Biochemist: The target is a hydrogenase maturation protease from a Pseudomonadota bacterium: MSKTIIIGLGNPVLSDDALGIKAATILRQRLLSDQRIEVIEAYTGGLNLMELMEGYDRAIVVDAVTTGCHQPGTLVELSLNDLLASRNTTSSHDASLVVALETGRMLGLKLPTAISFFGIETLETGDFGEELSAPVRHALPLLVAEIMTILNREVTA

The starting minibinder is: HRRRSEEKERRKEMVLEELQRNFEYGLDLIEQNYRDDHDDHDDHDDHDDDSDDEEREARFNEFKREFRQGFMQLKRWAMRRLDEQ

This is the structural model for those sequences.
């Protein structure tokens, strides 16, 4: 049986950097009955993310992105290489994840062969704030719907 | 027993060398990304932007420090995992 982990990554007190955490909350509620899918929140990247992924066939990471290539509120799907090209220091755990994944595989950990990264374009995420900005807040339900669509196509497999 | 202990220590050394190479590769990517971002910015022909440059460099140095600390944790984790195998 294929097992999927969804990881909402971020910081809940840094305005748009809370995006992944808020997405995980919604997705967890919608996916409670599906035993093949686990939804969790994470606040640090790198080794922690790699350890959380161990034993799963697929991982989906949800995070705010600051590629600079899109207007705030744009839904973005990223590869590992795209994460390395991120310009924002608040995404420093992305670079650590690449190195941690390579290390875990070298040591024989069972890590997912399919890792997807989904996000919403934000301005720089260092601003203090308790709420998502309006463009990001309006895009959040659309991000959740896209992830649910992808999961429904693969749930029967 | 002595051959297995020597082989285990040799394996740990090989893993440490590969981890160090992966770390240096990651640092090179981080530094390249910082240089590319800095070079895309106009030079100082604009009004004085020294405070913006200082803030950007401080964030870059903090990012490197976090990456190094994360690598130290990863190295300790890896060695512990190899001892358990």
């Amino acid at each position: 049986m294929s097992k999927t982990i969804i990881i909402g990554l971020g910081n809940p007190v840094l305005s748009d950097d809370a995006l992944g955490i808020k997405a995980a909350t919604i997705l967890r509620q919608r996916l409670l009955s599906d035993q093949r899918i686990e939804v969790i929140e994470a606040y640090t990247g790198g080794l922690n993310l790699m350890e959380l992924m161990e034993g799963y066939d697929r991982a989906i990471v949800v995070d705010a992105v600051t590629t600079g290539c899109h207007q705030p509120g744009t839904l973005v799907e990223l590869s590992l290489n795209d994460l390395l090209a991120s310009r924002n220091t608040t995404s420093s755990h992305d670079a650590s994840l690449v190195v941690a994944l390579e290390t875990g595989r070298m040591l024989g950990l069972k890590l997912p062969t399919a890792i997807s990264f989904f996000g919403i374009e934000t301005l720089e995420t260092g601003d203090f704030g308790e709420e998502l900005s309006a463009p990001v807040r309006h895009a959040l339900p659309l991000l959740v719907a896209e992830i649910m669509t992808i999961l429904n196509r693969e749930v029967t497999a | 027993h002595r051959r297995r202990s020597e082989e285990k220590e040799r394996r740990k050394e090989m893993v440490l060398e590969e981890l160090q190479r992966n770390f240096e590769y990651g640092l090179d990517l981080i530094e390249q990304n910082y240089r590319d971002d800095h070079d895309d910015h106009d030079d100082h022909d604009d009004h004085d932007d020294d405070s913006d440059d200082e803030e950007r460099e401080a964030r870059f140095n903090e990012f490197k420090r976090e990456f190094r600390q994360g690598f130290m944790q990863l190295k300790r984790w890896a060695m512990r995992r190899l001892d358990e195998q």

Structural biologist: All structures here are modeled, so every effect on binding is a prediction, not a measurement.

Biochemist: Which way does predicted binding move with V15I and L74P?

Structural biologist: Downward, with no reliable pose. In the starting binder, V15 on helix 1 rests against target L107, and L74 on helix 2 covers target V99, A100 and T103. Proline probably distorts helix 2, though the substitutions aren't tested separately.

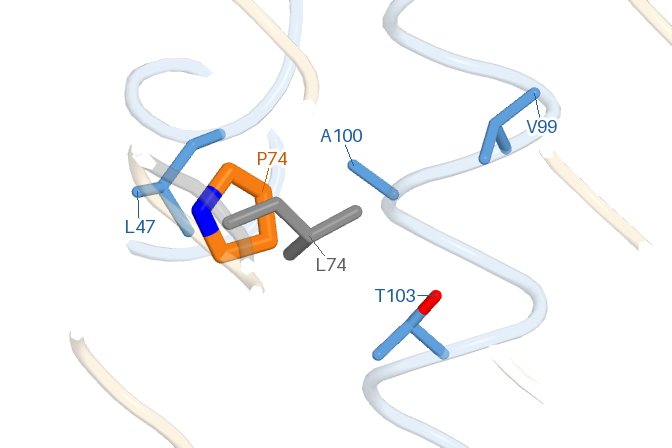
L74P laid onto the earlier pose near target V99, A100 and T103, with the old side chain gray, the new orange and target residues blue. Only one of the repeated predictions is pictured each time, with dashes for its possible hydrogen bonds; only those that persist from model to model count as bonds in the text.

Biochemist: With L29I and L82Y, would the modeled complex be more or less stable?

Structural biologist: Less stable, and its arrangement is uncertain. Binder L29 has no consistent contact, while L82 meets target L107. Tyrosine may fit that leucine pairing poorly, or β-branched isoleucine may unsettle helix 1.

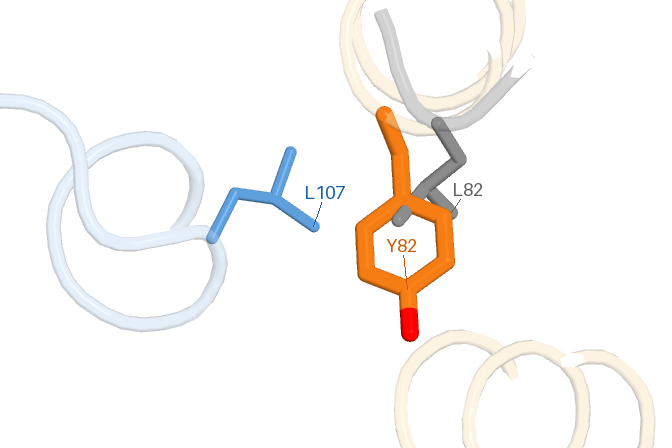
L82Y beside target L107.

Biochemist: True or false: L74M with A78Q weakens predicted binding.

Structural biologist: True, and no dependable pose emerges. Methionine replaces the leucine covering target V99, A100 and T103, while glutamine adds polar bulk where A78 grazes target T103 and L107. Either could disturb the packing.

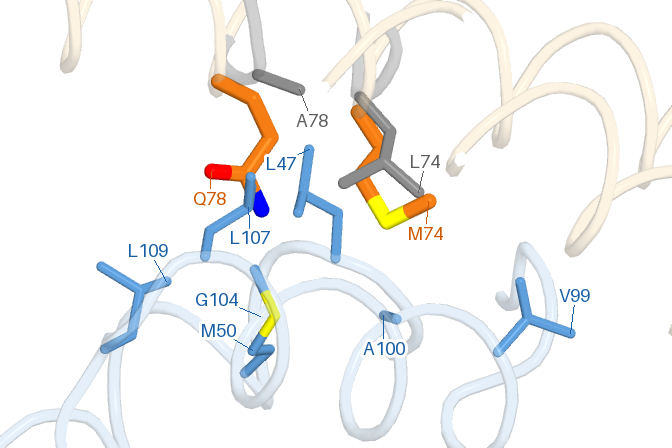
L74M and A78Q near target V99, A100 and L107.

Biochemist: Does A78R alone push predicted affinity up or down?

Structural biologist: Down, again without a trustworthy pose. I infer that the space by target T103 and L107 suits a small side chain, since both arginine and glutamine appear in poorer variants. The starting design remains the reference.

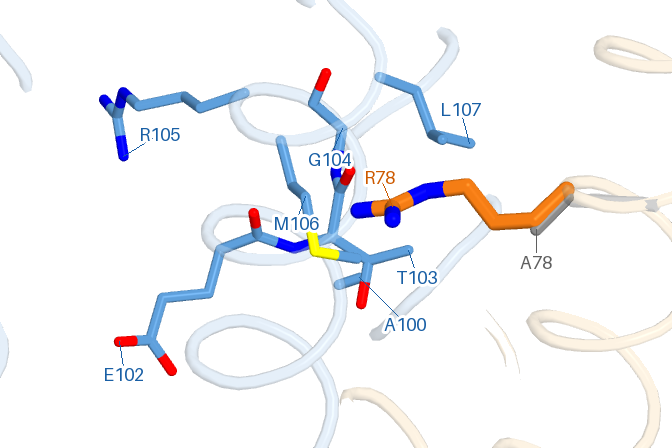
A78R laid onto the earlier pose near target T103, G104 and L107.

Biochemist: Compared with the reference, do R59K and F63Y improve modeled binding?

Structural biologist: Yes, and this variant becomes the reference. On helix 2, K59 loses arginine's faint contact with target E124. F63 lies against target S92, whereas Y63 only brushes T90 and S91. A hydroxyl might suit that polar patch, but the contacts don't explain the gain.

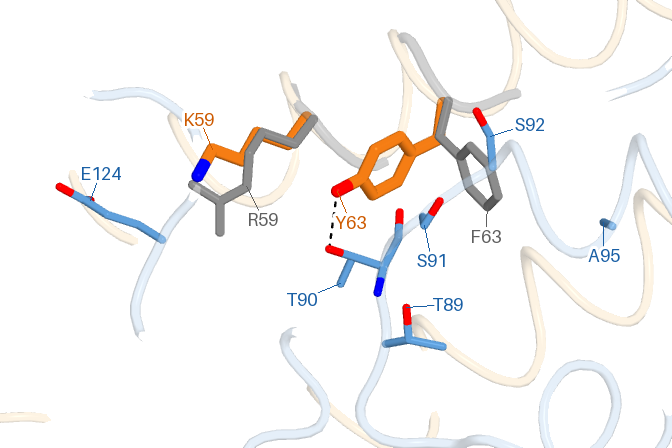
F63Y and R59K with target T90, S91, S92 and E124.

Biochemist: Predicted verdict on D36A with E66F?

Structural biologist: Detrimental. Binder A36 gains just a light touch on target R87, and neither E66 in this reference nor F66 engages the target steadily. The contacts leave the decline unexplained.

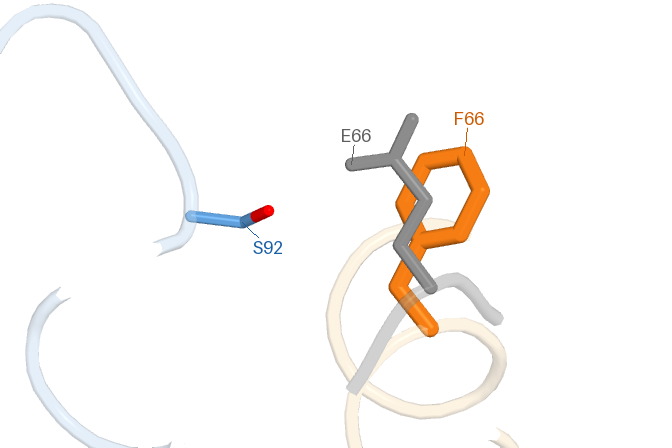
E66F near target S92.

Biochemist: Where do L29W and L82A take predicted binding?

Structural biologist: Sharply downward, with no settled pose. Tryptophan is much bulkier than L29, which skims target L84, and alanine shortens the side chain reaching target L107. Both variants changing this pair of leucines fare poorly, but I can't say which position matters.

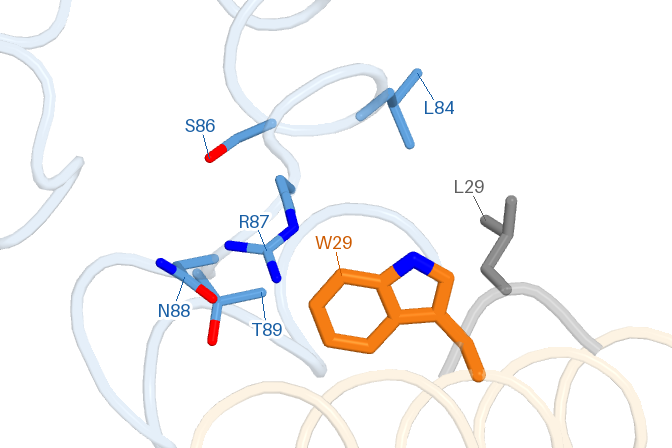
L29W near target L84 and R87.

Biochemist: Would N22D make the modeled complex more or less stable?

Structural biologist: About equally stable, so the reference stays. N22 on helix 1 grazes target V99 and E102. Aspartate puts a negative charge near that glutamate, yet any repulsion seems to cost little.

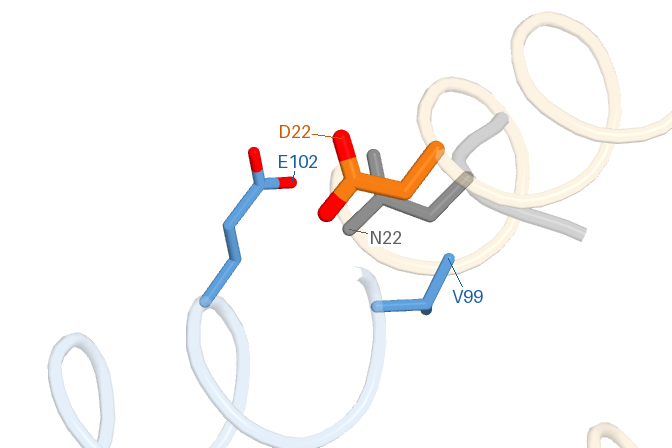
N22D beside target V99 and E102.

Biochemist: True or false: L19K with Y63R gives a weaker predicted binder.

Structural biologist: True, much weaker, and its placement is unclear. Binder L19 sits against target T103 and M106, where lysine's charge could be costly to bury. Arginine also removes the ring near target T90 and S91, so either may contribute.

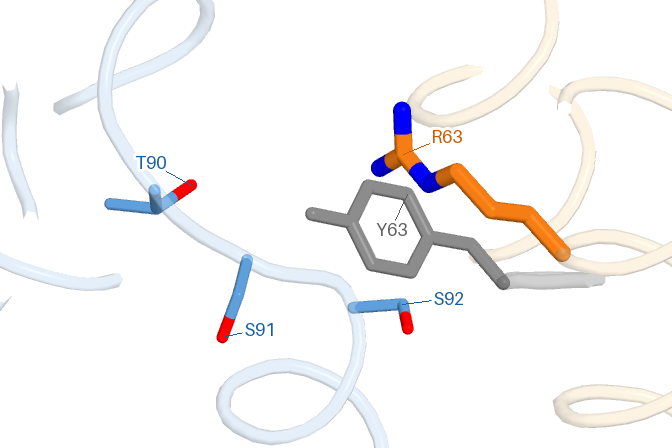
Y63R near target T90, S91 and S92.

Biochemist: What's your view of R11L: predicted affinity up or down?

Structural biologist: Down. R11 on helix 1 lightly touches target M106, and leucine doesn't keep that contact. Binder Q85 also loses its hydrogen bond to the target's L107 backbone, suggesting a subtle shift at this end of the interface.

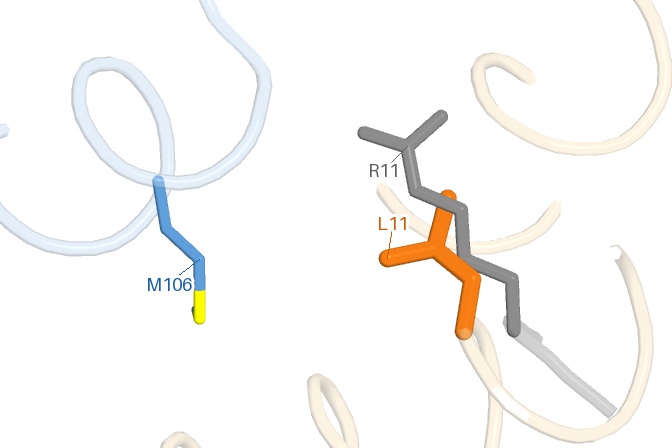
R11L near target M106.

Biochemist: Does N33H improve on the reference's computed binding?

Structural biologist: No, it's on a par, and we keep asparagine. Both polar side chains just reach target R87 from helix 1, so little changes.

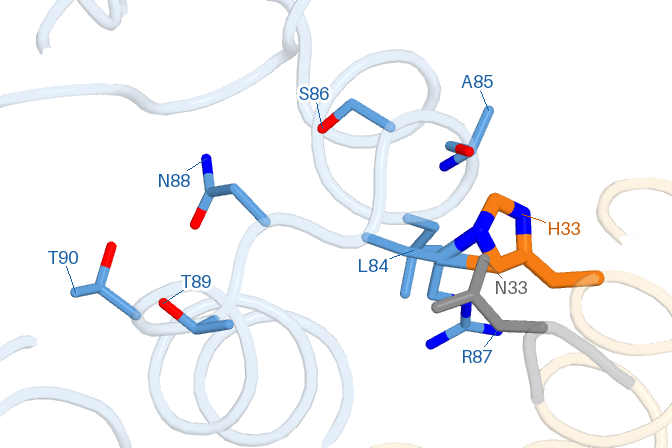
N33H near target L84 and R87.

Biochemist: And the predicted verdict on G26Y?

Structural biologist: Highly beneficial, making this the new reference. Glycine on helix 1 offers no steady contact. Tyrosine nestles against target L84, V98, V99 and E102, and hydrogen-bonds to E102. Its ring apparently covers unused hydrophobic surface while its hydroxyl suits the neighboring acid. Replacing glycine may also steady the helix.

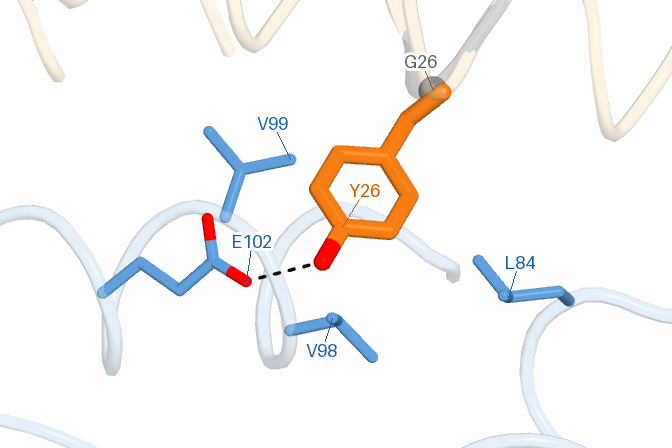
G26Y with target L84, V98, V99 and E102, the old binder laid onto the new pose.

Biochemist: Which direction does modeled binding go with L19F and I30L?

Structural biologist: Steeply downward. F19 meets target T103 as leucine does, but L30 loses isoleucine's contact with target A95. Binder F71 newly reaches target V99, without compensating. Side-chain shape may matter at either position, since both stay hydrophobic.

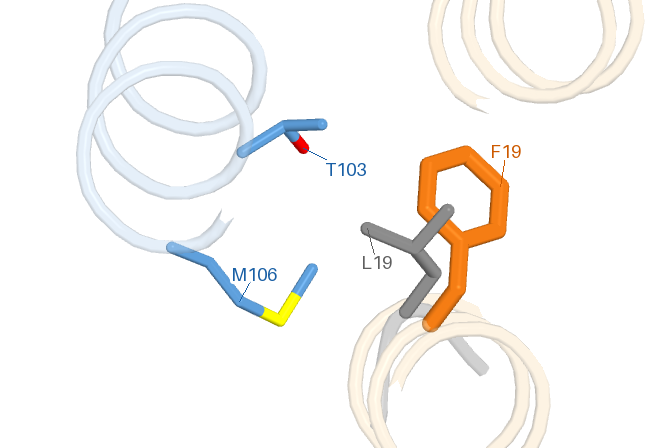
L19F beside target T103 and M106.

Biochemist: Is the predicted complex more or less stable with I30W and D37I?

Structural biologist: Less stable. Tryptophan gives up I30's contact with target A95 and merely skims L84. Isoleucine at 37 removes an acid lying near target R87 and makes no steady contact. Either loss could account for it.

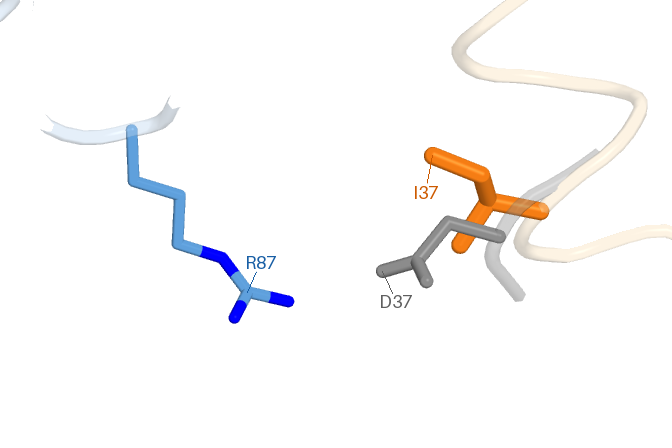
D37I near target R87.

Biochemist: True or false: R11F with F67L reduces predicted affinity.

Structural biologist: True, by a lot. Binder F67 spans target A95, S96 and V99, while leucine retains only S96. F11 loses arginine's slight contact, here with target L107, although binder N33 now leans on target R87. The smaller footprint at 67 plausibly hurts, but replacing R11 with leucine is also unfavorable by itself.

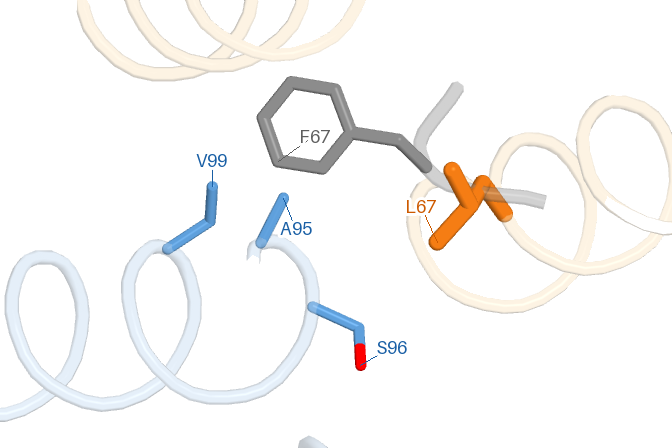
F67L with target A95, S96 and V99.

Biochemist: Do N22I and G70D push computed affinity up or down?

Structural biologist: Up, and both are kept. I22 trades asparagine's hydrogen bond to target E102 in this reference for packing against it. On helix 2, G70 hardly reaches target S96, whereas aspartate presses against it and hydrogen-bonds to H93 and S96. Binder Y63 also settles onto target S91 and S92, and E66 hydrogen-bonds to S92. A carboxylate seems well matched to this polar patch, but the credit can't be divided.

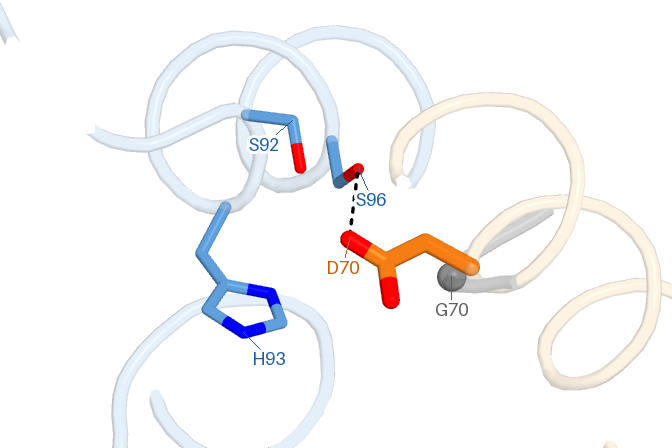
G70D near target S92, H93 and S96.

Biochemist: Which design comes out best overall?

Structural biologist: That one, carrying N22I, G26Y, R59K, F63Y and G70D. It has a confidently modeled interface and far better predicted binding than the start: HRRRSEEKERRKEMVLEELQRIFEYYLDLIEQNYRDDHDDHDDHDDHDDDSDDEEREAKFNEYKREFRQDFMQLKRWAMRRLDEQ

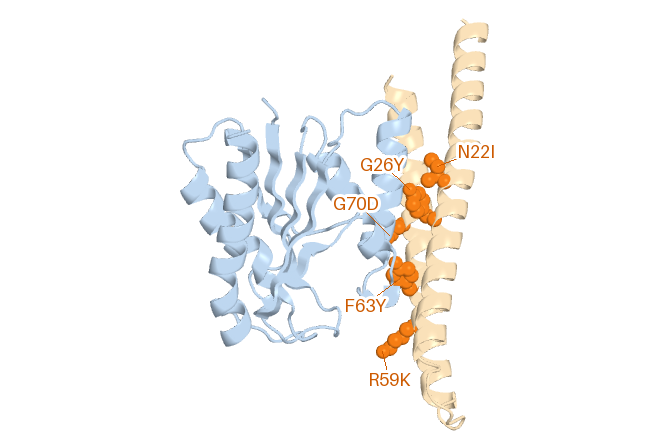
The final complex, with the target pale blue, the binder pale orange and side chains that differ from the start as orange spheres.

Biochemist: So what does this target want from a binder?

Structural biologist: The predictions favor hydrophobic coverage of the target helix running from A95 to L107, using binder V15, L19, F67, L74 and L82. Binder W77 extends this to target L47, M50 and L109, and hydrogen-bonds to E51. The clearest single gain is tyrosine at 26, pairing a ring for target L84, V98 and V99 with a hydroxyl for E102.

Around that core, the final model has complementary polar partners: binder D70 for target H93 and S96, E66 for S92, and salt bridges from D37 to target R87 and R81 to target E54. Binder positions 22 and 33 appear more forgiving.

The predictions favor keeping R11 and a small residue at 78. With less certainty, because these substitutions come in pairs, they also favor keeping I30 and avoiding proline at 74, charge at 19 and smaller side chains at 67 or 82.